A tyrosine on a strand of Hda offers a binder two things at once: a ring to lean against and a backbone to pair with. Hda is the DnaA regulatory inactivator, here from Yersinia pseudotuberculosis serotype O:3, and it is the target of a 65-residue minibinder. All the structures and binding effects described here are predicted by computer, and none has been measured in a lab.

The target sequence: MLLNTPAQLSLPLYLPDDETFASFYPGENPSLLAAIQSAVHQPHGSYIYFWSREGGGRSHLLHAACAELSQQGEAVGYVPLDKRAYFIPEVLEGMEQLALVCIDNIECIAGDEQWEMAMFNLYNRIVETGRTRLLITGDRPPRQLNLGLPDLASRLDWGQIYKLQPLSDDEKLQALQLRAKLRGFELPEDVGRFLLKRLDREMRTLFMTLDQLDRASITAQRKLTIPFVKEILSL

The starting binder: MLKGEIEKRKRYYHFNIYAVDEDGNEVKAFPFDVLSLKQSDEELKEKAEEIFKHAKKIWERVKKR

In silico complex, binder last:
Amino acid sequence: MLLNTPAQLSLPLYLPDDETFASFYPGENPSLLAAIQSAVHQPHGSYIYFWSREGGGRSHLLHAACAELSQQGEAVGYVPLDKRAYFIPEVLEGMEQLALVCIDNIECIAGDEQWEMAMFNLYNRIVETGRTRLLITGDRPPRQLNLGLPDLASRLDWGQIYKLQPLSDDEKLQALQLRAKLRGFELPEDVGRFLLKRLDREMRTLFMTLDQLDRASITAQRKLTIPFVKEILSL
Amino acid sequence: MLKGEIEKRKRYYHFNIYAVDEDGNEVKAFPFDVLSLKQSDEELKEKAEEIFKHAKKIWERVKKR
Repeated sequence: MLLNTPAQLSLPLYLPDDETFASFYPGENPSLLAAIQSAVHQPHGSYIYFWSREGGGRSHLLHAACAELSQQGEAVGYVPLDKRAYFIPEVLEGMEQLALVCIDNIECIAGDEQWEMAMFNLYNRIVETGRTRLLITGDRPPRQLNLGLPDLASRLDWGQIYKLQPLSDDEKLQALQLRAKLRGFELPEDVGRFLLKRLDREMRTLFMTLDQLDRASITAQRKLTIPFVKEILSL
Repeated sequence: MLKGEIEKRKRYYHFNIYAVDEDGNEVKAFPFDVLSLKQSDEELKEKAEEIFKHAKKIWERVKKR
């Protein structure tokens, strides 16, 4: 979708303000989190690939890394490949000069010759310069991407590869409560557990629901209780 | 024609670059660039001009195809 008048992007491409390392509940991912934080704080390039079959924080970690380096005055780039229709592959040219390049949802380019070649060339330029951190995410391990360009598939498989582990039920509650606290309100445990048991298991949707509940609570001047939440969500 | 816009966000400046057609419709975008809030207005302008110049070189080459 590229049509708008006046000339404003139809889809704003920006870093969410509430996606930082501080707002990321680590769960069973301390090694991945430590690896990303180490890469961000090293003065030279590195390459990390991480994946999960469902949501669960891939984009959050990329955005957190971008925010960290940007706050230090470094130049960063974020390329959401699920939205590649809005870009030309040539946007990748020159990114090896940035402090950090984040490639989100690499599976989206599988079978797209122009994007696969552009990504392969970017990878090589980053390796040659050695200055740029490269973080890549996908929905599956590199070996399972079914890329049409074997040279790219080989390159992606040689990095530090992590699976982003799902949160346990208790960890999901803590993640919800952490996000609510950072938004400025307290999520009661009984409400949090109700949401987890009653709604879809997808954490991204639950985080979006927190914003809805916060706004409704403020508007109605009512505390969050299970009956009130049922009323807000038409349950 | 290529346009660039700077938007101040809570924790960073967001620099959007996009191409528009003759009617002003957005036809393509560049991935956004994130600029630090610690930069002075002059530093911000200089970085934005450098980024835009780079994007313009790419776009002028691509649109000829």

That tyrosine is Hda's Y78. Nearby on the target lie the hydrophobic F87, I88 and V91, the acidic E90 and E93, and a long N-terminal loop. Each design below makes a few substitutions in the running best, which at first is the starting binder.

Should we worry that V27S/K28F/D33I might wreck binding? No, it is predicted to help slightly. On the binder's third strand, F28 gives up the lysine's hydrogen bond to the backbone of Hda's A85, but adds V91 to its contacts with target F87 and I88. A ring plausibly suits this greasy patch, though the substitutions are not tested separately. Binder S27 and I33 only graze the target. All three are carried forward.

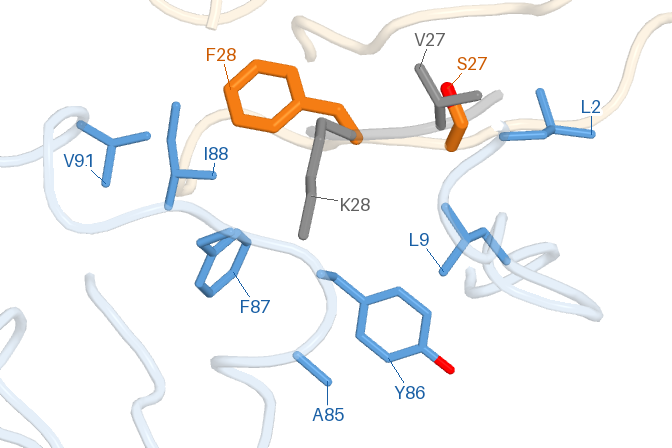
K28F and V27S near Hda's F87, I88 and V91, with old side chains in gray, new ones in orange and target residues in blue. Throughout, dashed lines are the polar contacts of just the one model drawn; the description keeps to bonds found in a majority of the models.

Would R11Y/A29L be a gain or a loss? Neither, by prediction. In one binder loop, Y11 loses a hydrogen bond to the backbone of Hda's D17 and rests against target D17, T20 and A67. In another, L29 meets Hda's I88 but loses the backbone pairing with its Y86. The trades may cancel, and the running best stays.

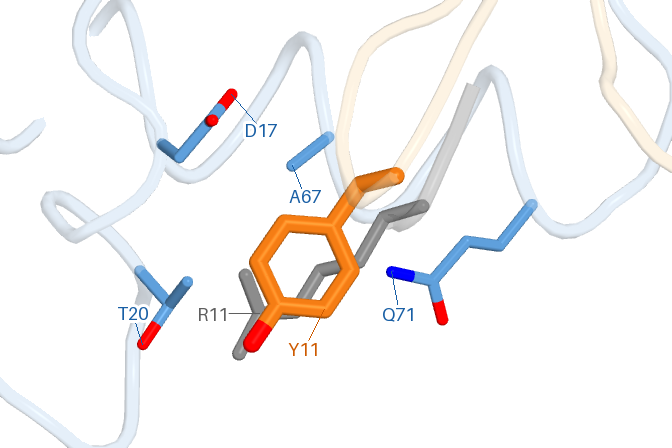
R11Y beside Hda's D17, T20, A67 and Q71.

Is A29I/F32Y/V34F likely to strengthen binding? No, it is expected to be about neutral. On the binder's fourth strand, Y32 adds hydrogen bonds to the backbone of Hda's P12 and L13, while F34 reaches target C66 and Y78. Binder I29 touches Hda's I88 but gives up the pairing with its Y86. The added contacts bring no clear net benefit, so nothing is kept.

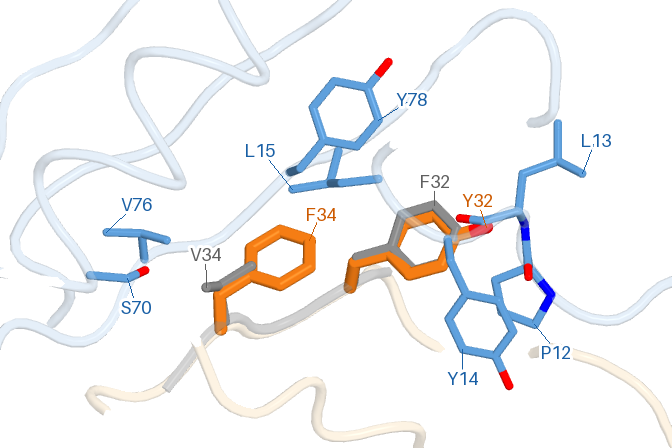
F32Y and V34F among Hda's P12, L13, L15, V76 and Y78.

Is there reason to fear R11Y/F30S? No, predicted binding improves. Binder Y11 stays against Hda's T20 without the arginine's hydrogen bond, and the small S30 largely withdraws from target V91. Meanwhile, binder F28 gains Hda's L9 and L13 and takes over the backbone pairing with its Y86. Removing a bulky loop residue may let its neighbors settle, although neither substitution is isolated. This becomes the running best.

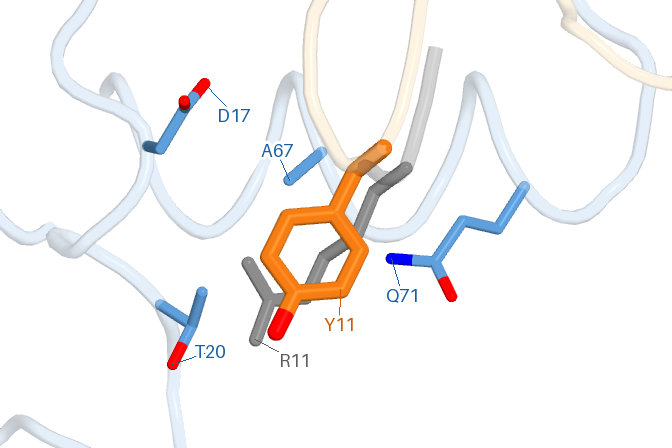
R11Y with Hda's D17, T20, A67 and Q71 around it.

Would Y12F/F28K/I33F help or hurt? It hurts badly in the model. Lysine at binder position 28 keeps the backbone bond to Hda's Y86 but lets go of target L9 and L13. Binder F12 loses Hda's S70, and F33 settles against its L98. The missing ring at 28 is a reasonable suspect, and the design is dropped.

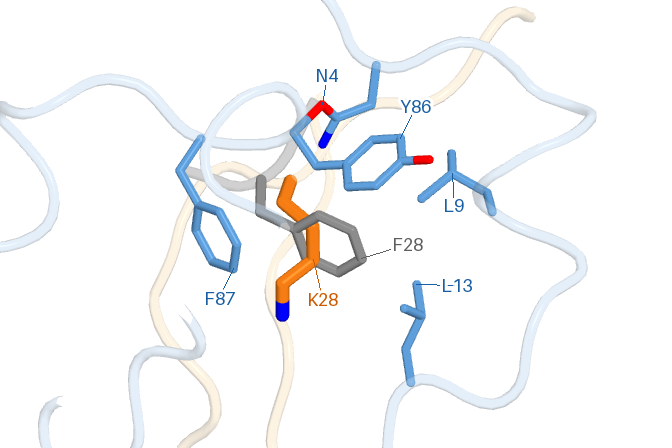
F28K near Hda's L9, L13, Y86 and F87.

Is P31F/K38T likely to tighten binding? No, computed binding is far worse. The binder's loop proline touches Hda's V91 and M95, whereas phenylalanine keeps only V91. The short T38 also loses the lysine's hydrogen bond to the backbone of target Q71. Proline restricts the backbone, so replacing it may unsettle the loop as well. Neither substitution is kept.

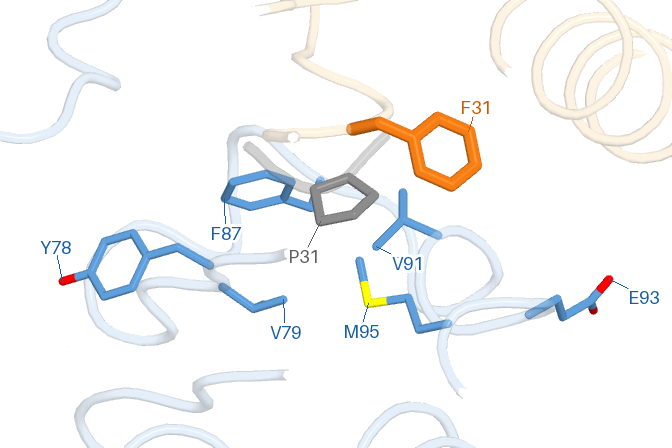
P31F beside Hda's V79, F87, V91 and M95.

Should Y12Q/F28Y/W59F worry us? Yes, binding is predicted to worsen. Binder Q12 forms a hydrogen bond with Hda's S70 but abandons its L15 and A67. Binder Y28 adds a bond to the backbone of target L13 while losing the pairing with I88, and F59, on the helix, touches that isoleucine as the tryptophan does. The new polar bonds may not repay what is lost. The running best stands.

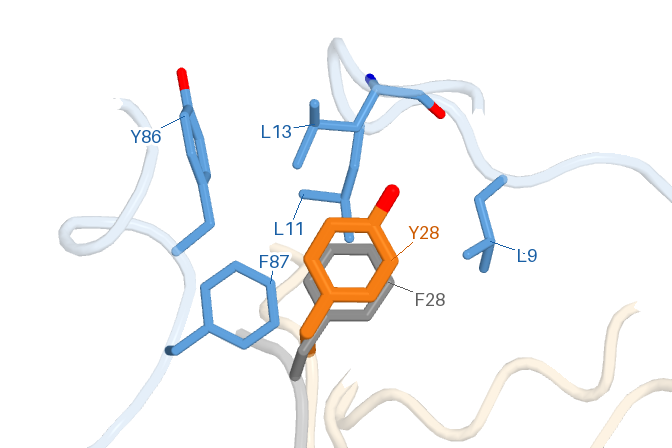
F28Y among Hda's L9, L11, L13, Y86 and F87.

Does S30F/V34D come out as a gain or a loss? A large predicted loss. Binder D34 keeps the valine's backbone pairing and contact with Hda's V76, but places a charge beside that nonpolar side chain, where shedding water is probably costly. Binder F30 returns to target V91, restoring bulk that could also contribute. Both are discarded.

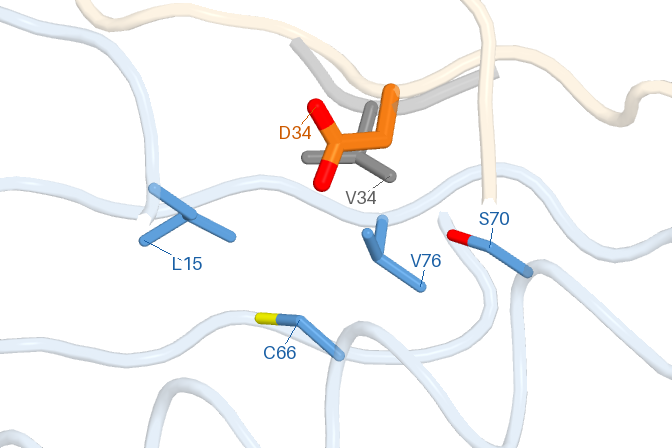
V34D near Hda's L15, C66, S70 and V76.

Can we expect stronger binding from H14N/F32P/V34F? No, the prediction is much weaker. Proline at binder position 32 loses the side-chain contacts with Hda's Y78 and P80 and generally fits strands poorly, though a backbone bond survives. Binder N14 shifts its hydrogen bond from target L15 to L13, and F34 adds contacts with Hda's L15 and Y78. The proline seems the likeliest problem, but all three go.

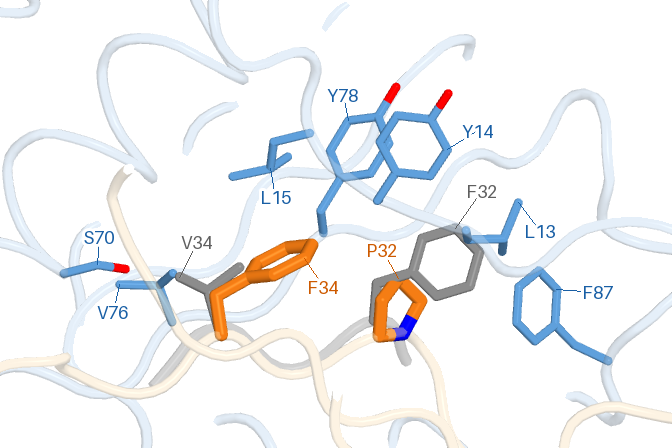
F32P and V34F beside Hda's L13, L15, V76, Y78 and F87.

Might I6L/V34F spoil binding? No, it is expected to enhance it. Binder F34 preserves the backbone pairing with Hda's V76 and spreads across its L15, C66 and Y78. On the binder's first strand, L6 loses target L3 and finds no lasting partner. Fuller hydrophobic packing is a plausible explanation, though F34 has already appeared in designs that do not improve. Both substitutions join the running best.

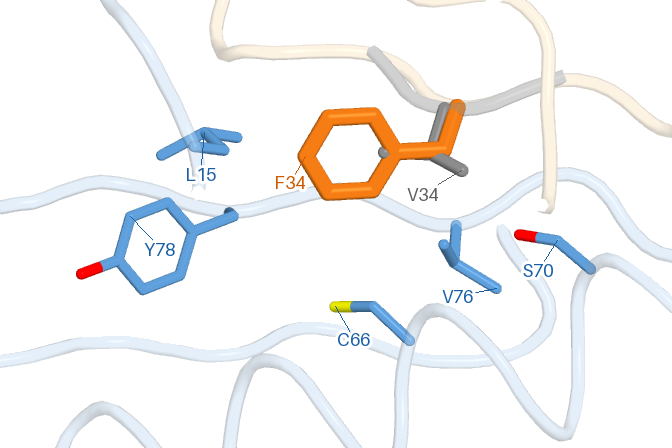
V34F among Hda's L15, C66, V76 and Y78.

Would S30L/I58D be a step forward or back? A long step back, by prediction. The complex cannot be modelled reliably, so there are no new contacts to interpret. In the running best, I58 on the binder's helix lies against Hda's E90, and an aspartate there might be repelled. Added bulk at position 30 could matter too. The design is set aside.

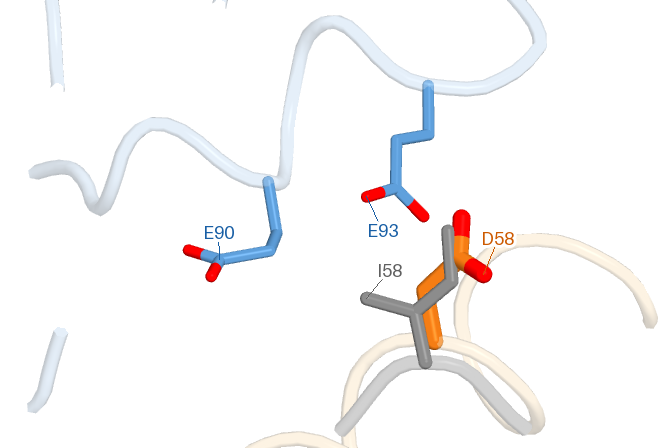
I58D with Hda's E90 and E93.

Is H14N/E26I likely to improve binding? No, it weakens in the model. Binder E26 makes hydrogen bonds to the backbone of Hda's S10 and L11, which an isoleucine side chain cannot do. I26 instead meets target M1, L3, A7 and Y86, while binder N14 bonds to the backbone of Hda's L13. Losing the glutamate's hold on the target loop may outweigh these additions. Nothing carries forward.

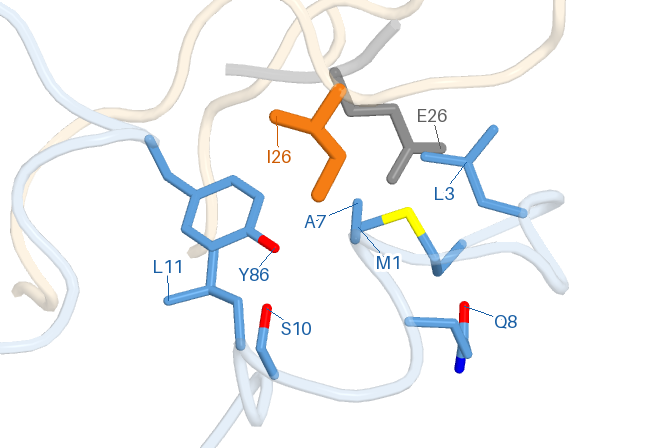
E26I near Hda's M1, L3, A7, S10, L11 and Y86.

Should we be nervous about F32I/K47Y? No, predicted binding hardly moves. Binder I32 retains the backbone pairing with Hda's Y78 and contact with its Y78 and F87, exchanging target P80 for L13 and L15. On the binder's helix, Y47 leans on Hda's A75. Position 32 seems able to manage without a ring, but the running best is unchanged.

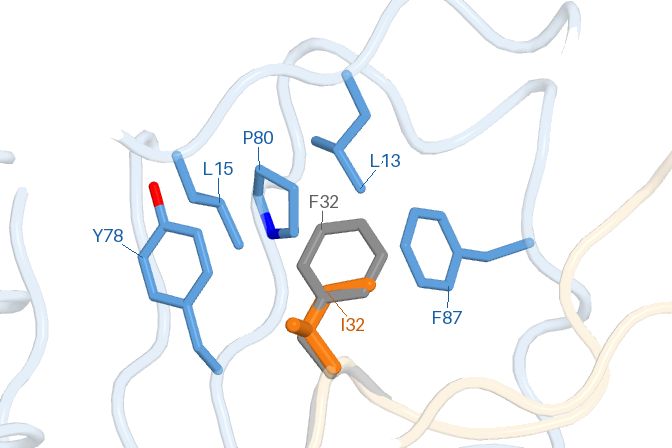
F32I beside Hda's L13, L15, Y78, P80 and F87.

Would Y12S/F34Q gain or lose ground? Neither, as computed. Binder S12 nearly leaves the surface at Hda's A67 and S70, and Q34 keeps only target V76, backbone pairing included. The contacts do not explain why so much packing can go at so little cost, which cautions against calling F34 essential. These substitutions are not adopted.

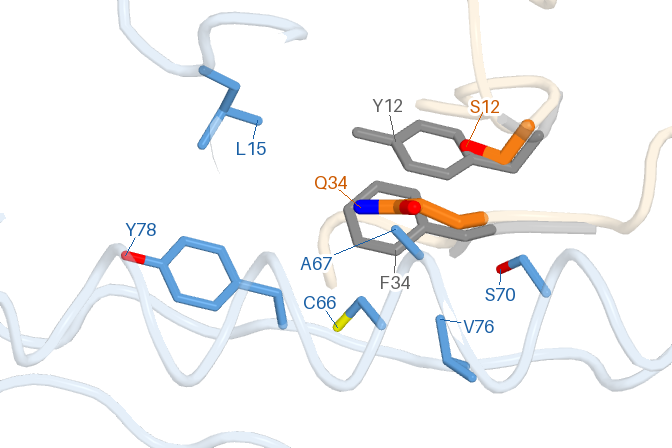
F34Q and Y12S near Hda's C66, A67, S70, V76 and Y78.

Is Y11N/V62R likely to strengthen the interaction? No, it is predicted to weaken it. Binder N11 forms hydrogen bonds with Hda's Q71 and the backbone of its D17, while R62 makes a salt bridge with target E90. Contact with Hda's T20 is lost. Polar bonds must compete with water and may earn little here, but the cause is unclear. The running best holds.

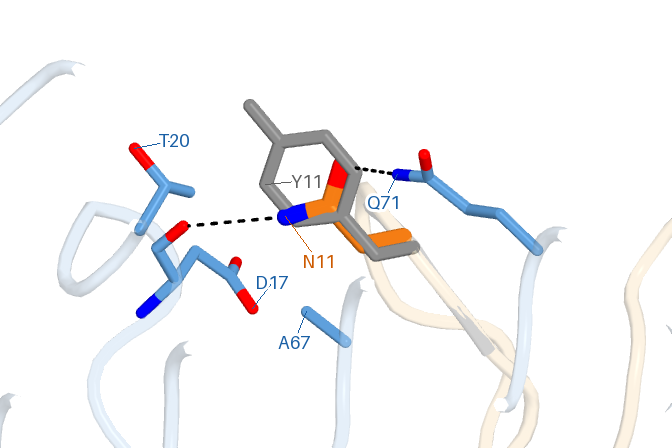
Y11N among Hda's D17, T20, A67 and Q71.

Could N25K/A29I damage binding? No, the model favors it slightly. Binder A29 only brushes Hda's V91, whereas I29 rests on its I88, and neighboring binder F28 gains a backbone bond to that same residue. Binder K25 loses a faint contact with target P6. The isoleucine may steady this loop, though it is never tested alone and its earlier combination is neutral. Both substitutions are kept.

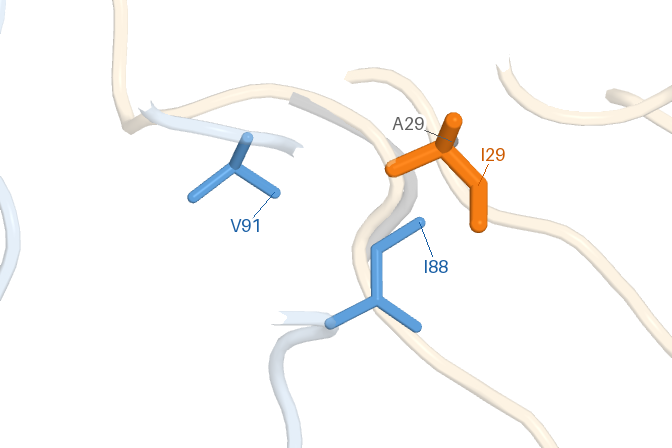
A29I beside Hda's I88 and V91.

That design is the overall best. It carries I6L/R11Y/N25K/V27S/K28F/A29I/F30S/D33I/V34F, has a confidently modelled interface, and is predicted to bind far better than the starting binder.

Its sequence: MLKGELEKRKYYYHFNIYAVDEDGKESFISPFIFLSLKQSDEELKEKAEEIFKHAKKIWERVKKR

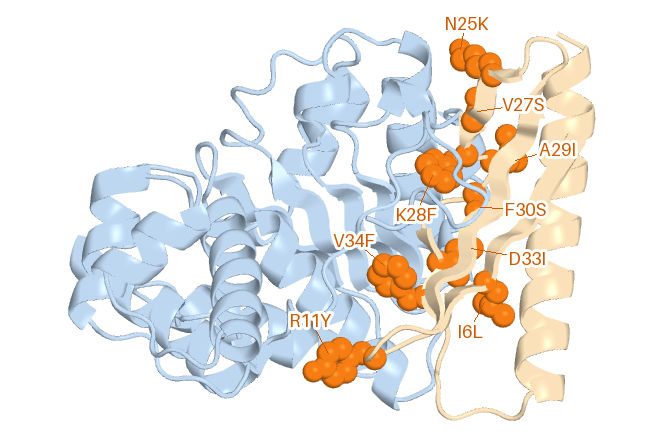
The final complex, with Hda in pale blue, the binder in pale orange and the side chains that differ from the start as orange spheres.

So what does Hda want from a binder? The predictions favor a hydrophobic center held in register by backbone hydrogen bonds. Phenylalanine suits binder position 28, bridging the target's N-terminal loop and its Y86 and F87. The favored binder loop continues with isoleucine at 29, a small serine at 30 and proline at 31. Binder positions 32 and 34 then pair with Hda's Y78 and V76. Phenylalanine serves at both, although designs with isoleucine at 32 or glutamine at 34 fare about as well.

Around that center, the predictions favor keeping binder Y11 against Hda's T20 and A67, binder E26 bonded to its S10, and binder I58 against its E90. The binder's R9, R61 and R65 form salt bridges with target D17, E93 and E90 respectively, though no design tests them.

The changes to avoid are inferred from designs with several substitutions each: lysine at 28, aspartate at 34 or 58, proline at 32, bulk at 30, and the loss of binder P31 or E26. Extra polar contacts do not reliably improve predicted binding, so the safer course is to preserve the backbone pairing and fit nonpolar side chains around it.